# Learning a binder for AcnR, one round at a time

The target is the HTH-type transcriptional repressor AcnR from Actinomycetes, possibly one domain of it.

Target sequence: MATTTRGRPRSFDRGSALDAAARLFWERGYEGTSVRDLTERLGVEAPSLYRAFGDKRRLFEEAVAEYDRRYGGFIDLVLAEEGSATAVARRLLLEGPARYTRDGLPRGCLVVSGDAGTTNPEVAQYLSGLRAANVARVAERIRRDVASGALPDEVDPTALARFTLTALNGLAEAAREGVSADDLRAVGDVALRAWPAPATID

Starting binder sequence: DEEREQERAEAREFFDFLERLRAAKSQDERRELVREYAERLEGAFFEAIKESLAAMAESDLSDSEVEDFVEAFEPWVRAQLAA

Folding the sequences together gives this model.
């Protein structure tokens, strides 16, 4: 790193800045986090922040990616590890409560709550796109299991995936409201009972 | 000296931009102001943020986004003017 003398803005580690920004956005959402909140938390001035990241929206998107790398990725991990759609749903709904109530971290999920109250259509579209992609990936797994006979033919893969992710997102929001991990797990148990039994032989 | 006086002149122009941006009442006024100042602003600082300003001119800015931008930069520009 080149030594600077006088008048140079404070240097900062980009990775540490992204983590701090991600936690702030996770706590407050995009709309609830001002650039001033970010500059104060990061210990930099607005010109340095804009030079490094471009603007608040670009910083937000990079922060969401950093969040996903460090703290998220839960749905993709479960999809990679489980072979059946039912096992995926079971893990999402029963393990989600613990993930949304981790000690030392903000409650809930930045991807679910980050665009709350925003009037910025690009931010809203960015997060809604990520949420829609999650539904699509779970729906595809359900579709495979219907086609193979592991799930009944009458199952609507899109509807079941949307129900499952709606329930999971609801757990994340309830965690933000202070609902305990145990109570969230009880809700997850109820939600899982909506899943169909394996296909029966006639 | 001349470098400091030029930096103060640049800061005054940026402060004027911030005041006018806060006062603008419509998206058309906001876009016109951002485009006007992106063309007028000179100096190393302004070159560094010109792309950000150009991007702002191409989207609708809410009242909260305008205030957020102004509040973020106002302390910095005031410090430049005081120096």
């Amino acid at each position: 790193m080149a030594t600077t003398t006088r008048g140079r803005p404070r240097s900062f580690d980009r990775g540490s800045a992204l983590d701090a920004a991600a936690r702030l956005f996770w706590e407050r959402g995009y709309e609830g986090t001002s650039v001033r909140d970010l500059t104060e938390r990061l210990g930099v001035e607005a010109p340095s922040l804009y030079r490094a990241f471009g603007d608040k929206r670009r910083l937000f998107e990079e922060a969401v990616a950093e969040y996903d790398r460090r703290y998220g990725g839960f749905i993709d991990l479960v999809l990679a590890e489980e072979g059946s759609a039912t096992a995926v749903a079971r893990r999402l709904l029963l393990e989600g409560p613990a993930r949304y109530t981790r000690d030392g971290l903000p409650r809930g999920c930045l991807v679910v709550s980050g665009d709350a109250g925003t009037t910025n259509p690009e931010v809203a579209q960015y997060l809604s796109g990520l949420r829609a992609a999650n539904v699509a990936r779970v729906a595809e797994r359900i579709r495979r299991d219907v086609a193979s006979g592991a799930l009944p033919d009458e199952v609507d893969p899109t509807a079941l995936a949307r129900f499952t992710l709606t329930a999971l997102n609801g757990l994340a929001e309830a965690a933000r409201e202070g609902v305990s991990a145990d109570d969230l797990r009880a809700v997850g148990d109820v939600a899982l009972r909506a899943w169909p039994a394996p296909a029966t032989i006639d | 000296d001349e470098e400091r006086e030029q930096e103060r002149a640049e800061a005054r122009e940026f402060f004027d931009f911030l005041e006018r941006l806060r006062a603008a009442k419509s998206q058309d006024e906001r876009r016109e102001l951002v485009r006007e100042y992106a063309e007028r602003l000179e100096g190393a600082f302004f070159e560094a943020i010109k792309e950000s300003l150009a991007a702002m001119a191409e989207s609708d800015l809410s009242d909260s986004e305008v205030e957020d931008f102004v509040e973020a930069f106002e302390p910095w520009v005031r410090a430049q003017l005081a120096a």

Every structure and every binding effect described here comes from computation, not from a laboratory measurement.

## Round 1: D68W

Q: The reference is the starting design. Its D68, on helix 4, sits against the target's S34 and V35, hydrogen-bonds to the V35 backbone and forms a salt bridge with the target's K56. What does the mutation D68W do?

A: It is predicted to diminish binding, so the starting design remains the reference. The model cannot place W68 with any certainty, so no new contacts can be read. A likely reason is charge: tryptophan is neutral and cannot pair with K56 as aspartate does.

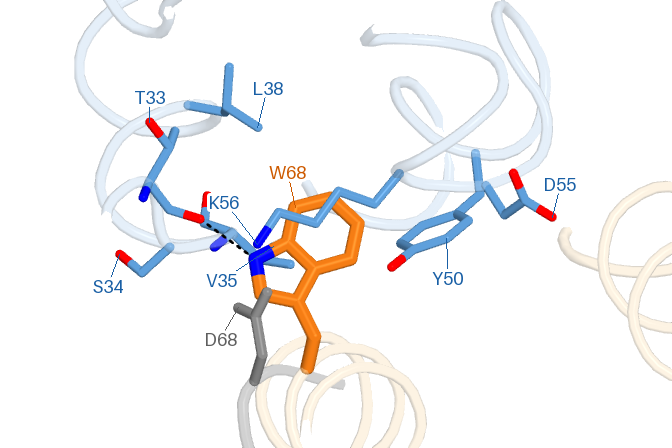
Close-up of D68W, with the old side chain in gray, the new one in orange and target residues, including S34, V35 and K56, in blue. Each close-up shows one of several predicted models, with close polar atoms joined by dashes; the discussion ignores those that don't recur across predictions.

## Round 2: E58K

Q: E58 lies near the end of the binder's helix 3 and has no lasting contact with the target. What follows from reversing its charge with E58K?

A: Predicted binding is essentially unchanged, and the reference stays as it was. K58 finds no partner on the target either. With nothing close by on either side of the swap, even a full charge reversal probably has little to act on.

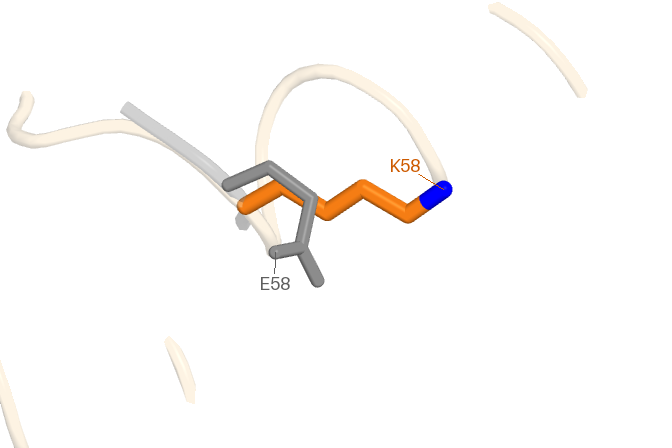
Close-up of E58K, where no target residue is close enough to be drawn.

## Round 3: S52L

Q: Binder residue S52, in the middle of helix 3, hydrogen-bonds to the backbone of the target's G54. How does the design respond to S52L?

A: The variant ranks level with the reference, which is kept. L52 gives up the hydrogen bond and rests on the target's Y50 instead. The binder also shifts, and its F45 loses the target's P47. Perhaps the new nonpolar contact roughly offsets what is lost.

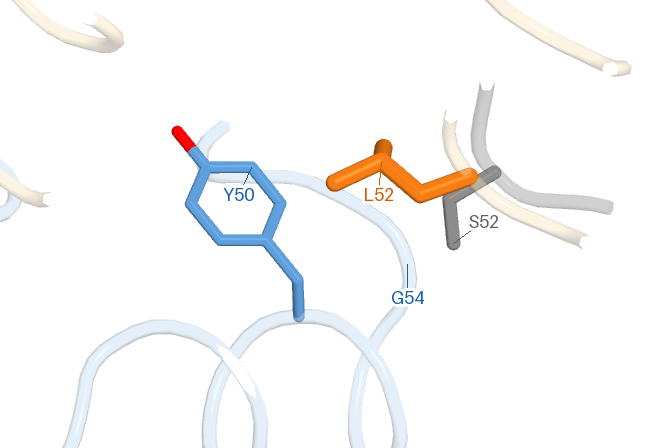
Close-up of S52L, the old binder laid onto the new pose, with target residues Y50 and G54.

## Round 4: E65T + D68N

Q: Two helix 4 residues change together. E65 hydrogen-bonds to the target's N120, while D68 holds the V35 and K56 contacts described in round 1. What happens with E65T + D68N?

A: The pair is predicted to be harmless, neither gaining nor losing, and the reference stands. N68 still touches V35 and K56, but being neutral it cannot keep the salt bridge, and T65 reaches nothing on the target. The binder shifts, and F45 and S52 lose P47 and G54. The contacts do not explain why so many losses cost so little.

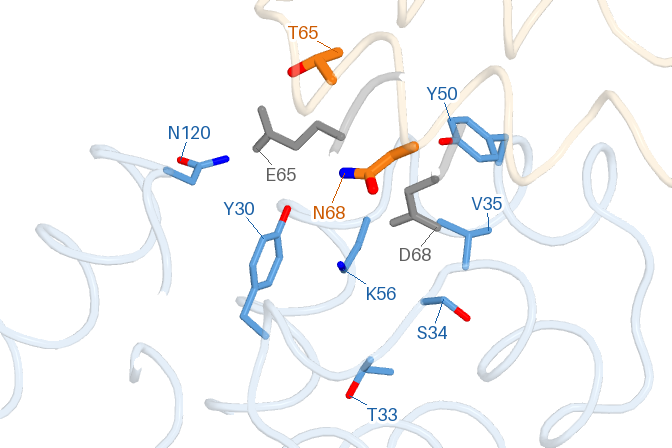
Close-up of D68N and E65T, with target residues including Y30, V35, K56 and N120.

## Round 5: E47K + S52A + F69M

Q: Against the same starting design, three mutations arrive at once. E47, on helix 3, has no target contact; S52 hydrogen-bonds to the G54 backbone; F69, on helix 4, lies against the target's Y50. Where does E47K + S52A + F69M rank?

A: It ranks higher and becomes the reference, so K47, A52 and M69 are carried forward. A52 now rests against G54, M69 only grazes Y50, and K47 still meets nothing. Alanine's small size may suit the spot beside glycine, but the gain belongs to the set and cannot be divided among its members.

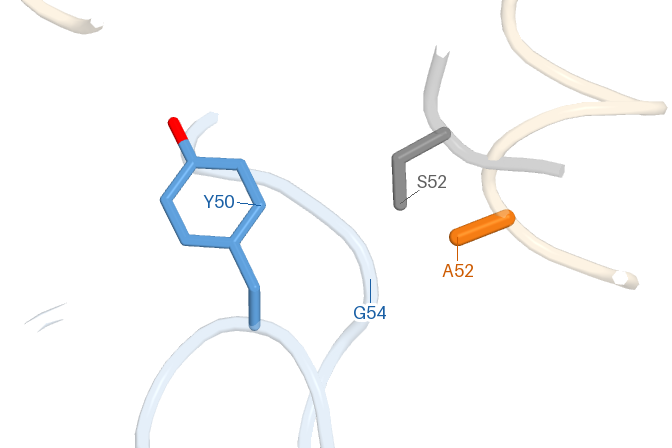
Close-up of S52A, with target residues Y50 and G54.

## Round 6: F73R

Q: F73, on helix 4, presses its aromatic ring against the target's A46, P47 and Y50. What becomes of the new reference with F73R?

A: The mutation is predicted to be severely harmful, and the reference is kept. No dependable position emerges for R73. Arginine is charged where phenylalanine was nonpolar, which probably suits the surface formed by A46 and P47 poorly.

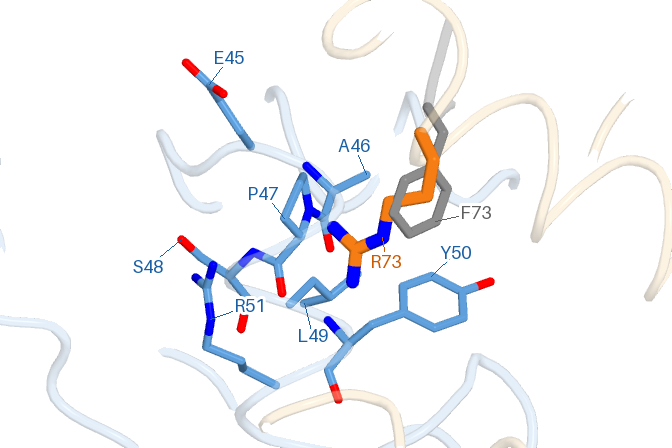
Close-up of F73R, the variant laid onto the earlier design's pose, with target residues including A46, P47 and Y50.

## Round 7: A83R

Q: A83 is the binder's last residue, in a loop away from the target. Does A83R matter?

A: Predicted binding is improved, and R83 joins the reference. The new side chain itself touches nothing on the target, yet the modelled binder shifts. E51 gains a contact and a salt bridge with the target's R51, and A48 moves from R51 to P47, while F45 loses P47 and I49 loses Y50. The new charge pair may contribute, but contacts at position 83 do not explain the gain.

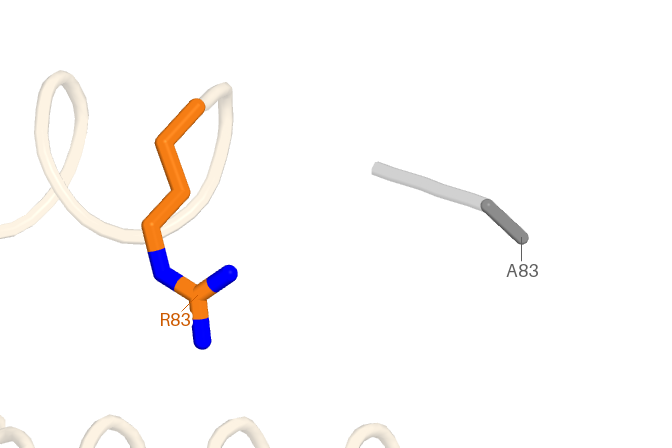
Close-up of A83R, the old binder laid onto the new pose, where no target residue is close enough to be drawn.

## Round 8: A52W

Q: In the current reference, A52 sits against the target's P47. What does a much larger side chain do there, in A52W?

A: This variant is expected to be a weaker binder, and A52 stays. W52 reaches the target's Y50, G54 and D55, with a hydrogen bond to D55. But the binder shifts: E51 loses R51 and its salt bridge, and A48 trades P47 for R51. F45 regains P47 and D68 regains its bond to the V35 backbone. Tryptophan's bulk may force the move, at more cost than its own contacts repay.

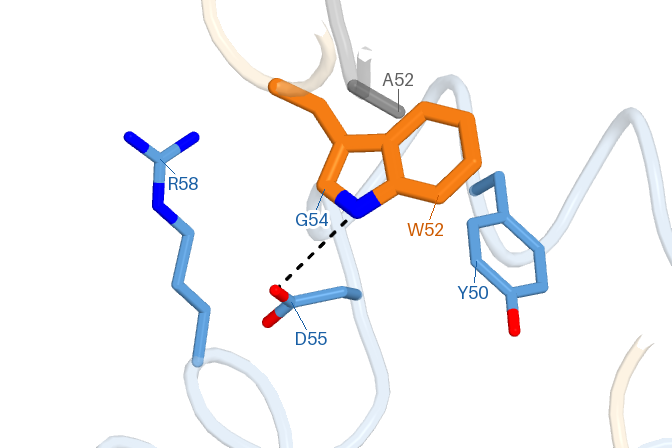
Close-up of A52W, the old binder laid onto the new pose, with target residues Y50, G54, D55 and R58.

## Round 9: A11Y

Q: A11 is on helix 1, with no target contact. Can A11Y, so far from the interface, change anything?

A: It can: predicted binding is reduced, and the reference does not change. Y11 is equally remote from the target. Elsewhere, E51 loses R51 and A48 loses P47, while I49 gains P47 and A52 gains Y50 and G54. The lost salt bridge is a possible reason, though the contacts do not show how position 11 would cause it.

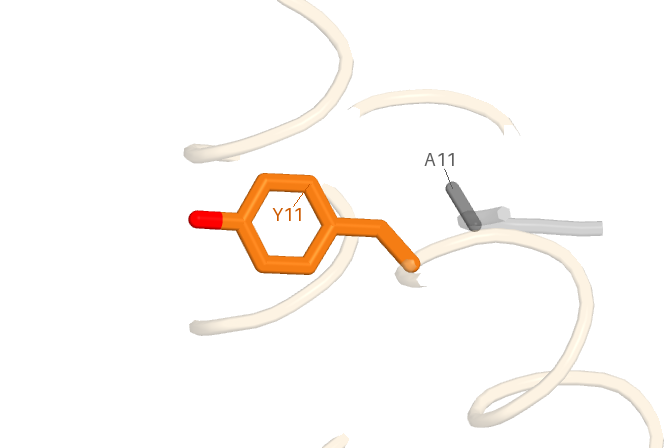
Close-up of A11Y, where no target residue is close enough to be drawn.

## Round 10: A54L + S62L

Q: A54, on helix 3, makes no target contact, and S62, in the loop before helix 4, only brushes the target's N120. How does A54L + S62L fare?

A: The pair ranks lower than the reference, which is retained. L62 settles against N120, while L54 still meets nothing. The binder shifts, E51 loses R51, and A48 swaps P47 for R51; F45 gains P47 and A52 gains G54. Losing the E51 charge pair may matter, but this round cannot say which mutation is responsible.

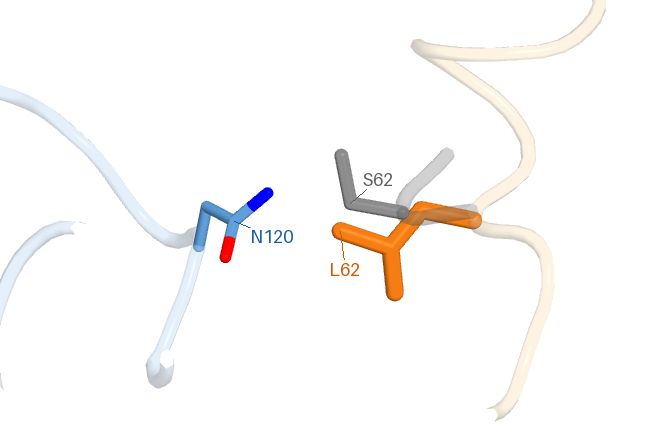
Close-up of S62L, with target residue N120.

## Round 11: M56L + A72I

Q: M56, on helix 3, lies against the target's Y50, and A72, on helix 4, against the target's V35. What does M56L + A72I do?

A: It is predicted to diminish binding greatly, leaving the reference in place. Neither new side chain can be positioned reliably. Isoleucine is bulkier than alanine, so crowding near V35 is one possibility, but the two mutations are not separated here.

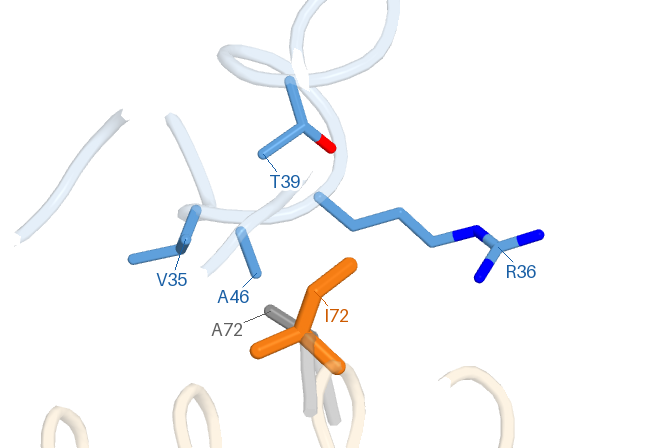
Close-up of A72I, with target residues V35, R36, T39 and A46.

## Round 12: E65D + M69F

Q: In the reference, E65 hydrogen-bonds to the target's Y30 and N120, and M69 rests on Y50. Both replacements are conservative. What is the effect of E65D + M69F?

A: The double mutant is expected to be a weaker binder, and it is not adopted. D65 keeps both hydrogen bonds and also touches Y30, and F69 still meets Y50. Nearby, A52 trades P47 for Y50, A55 trades R51 for G54, and S59 loses D55. The direct contacts survive, so they do not explain the drop.

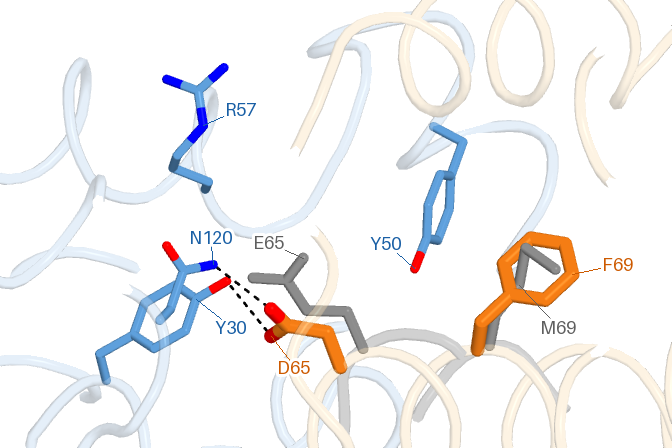
Close-up of E65D and M69F, with target residues Y30, Y50, R57 and N120.

## Round 13: A48V + E51W + L61V

Q: A48 touches the target's P47, E51 forms its salt bridge with R51, and L61, in the loop, lightly meets D55. What does A48V + E51W + L61V do?

A: Predicted binding is sharply reduced, and the reference holds. V48 keeps P47, W51 covers Y50, R51 and G54, and V61 touches nothing. The binder shifts, so A52, A55 and M56 lose P47, R51 and Y50. Uncharged tryptophan cannot keep the salt bridge with R51, a plausible part of the loss, though the three mutations came together.

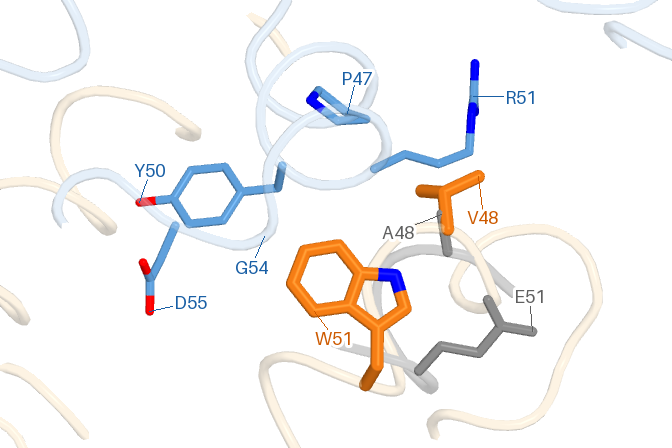
Close-up of E51W and A48V, the old binder laid onto the new pose, with target residues P47, Y50, R51, G54 and D55.

## Round 14: A72Y

Q: A72 returns, this time alone, still resting against the target's V35. What does A72Y do?

A: The mutation is predicted to be strongly harmful, and A72 remains. The model offers no trustworthy placement for Y72. Tyrosine is far larger than alanine, so there is probably too little room for it between helix 4 and the target.

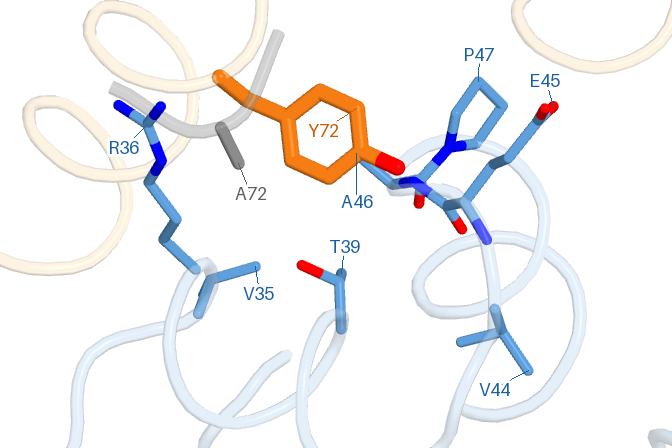
Close-up of A72Y, the variant laid onto the earlier design's pose, with target residues including V35, R36, A46 and P47.

## Round 15: D60E + S62N + E65K

Q: Loop residue D60 sits near the target's E122, which is also negative; S62 brushes N120; E65 hydrogen-bonds to Y30 and N120. Where does D60E + S62N + E65K rank?

A: Far lower, so the reference is unchanged. None of the three new side chains holds a lasting target contact. The binder shifts, E51 loses R51 and A48 loses P47, while E71 gains the target's R36. Lysine reverses the charge at position 65, which may help explain the lost hydrogen bonds, but the blame cannot be assigned to one mutation.

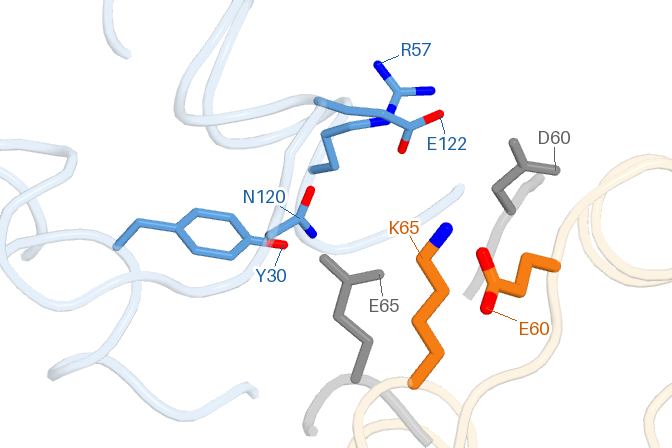
Close-up of E65K and D60E, with target residues Y30, R57, N120 and E122.

## Round 16: F15L + S62L

Q: S62L comes back with a different partner. F15, on helix 1, has no target contact, and S62 still only brushes N120. What does F15L + S62L do?

A: The pair is predicted to boost binding, and L15 and L62 enter the reference. L62 rests on N120, and L15 meets nothing. A55 moves from R51 to Y50 and G54, and the backbone of E58 hydrogen-bonds to the target's R58, though A48 loses P47 and M56 loses Y50. Because L62 made the same contact in round 10, where the ranking fell, that contact alone does not account for the gain.

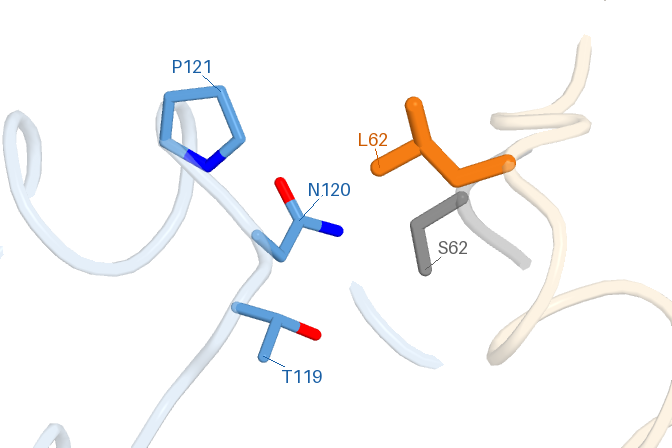
Close-up of S62L, with target residues T119, N120 and P121.

## The final design

The last reference is the best design overall, predicted to bind far better than the start. It carries E47K, S52A, F69M, A83R, F15L and S62L.

Final binder sequence: DEEREQERAEAREFLDFLERLRAAKSQDERRELVREYAERLEGAFFKAIKEALAAMAESDLLDSEVEDMVEAFEPWVRAQLAR

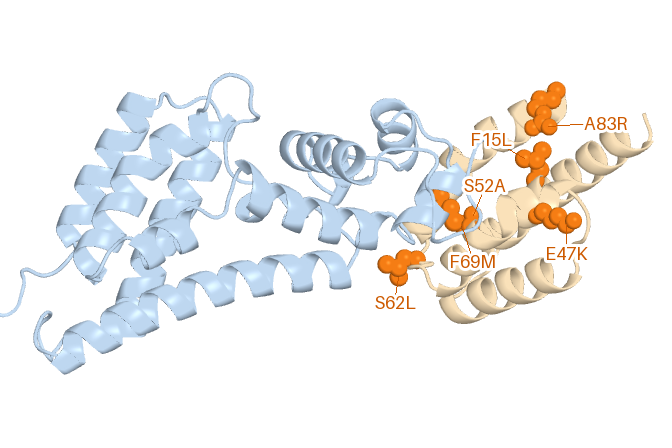
The whole final complex, with the target in pale blue, the binder in pale orange and the side chains that differ from the start as orange spheres.

## What this target wants from a binder

The predictions favor a binder that meets AcnR with helix 3, helix 4 and the loop between them.

On helix 4, position 73 calls for a nonpolar aromatic side chain against A46, P47 and Y50; arginine there is predicted to be very costly. W76, never varied, covers P47 nearby. Position 72 should stay small beside V35, as tyrosine alone brings a large predicted loss. Position 69 suits a nonpolar residue facing Y50, with methionine or phenylalanine both making contact.

Acidic residues suit the target's basic patches. D68 pairs with K56, and tryptophan there ranks lower, although asparagine was tolerated alongside E65T. E51 pairs with R51, and E65 hydrogen-bonds to Y30 and N120; the evidence for keeping both is suggestive, since their replacements always came in combinations.

On helix 3, position 52 favors a modest side chain: leucine was neutral in the starting design, alanine is in the best one, and tryptophan is predicted to hurt. In the loop, leucine at 62 can cover N120, but its value seems to depend on its partners.

The main things to avoid are charge in the nonpolar pocket, bulk at 72 or 52, and the assumption that distant positions are silent: A83R is predicted to help and A11Y to harm, without either touching the target.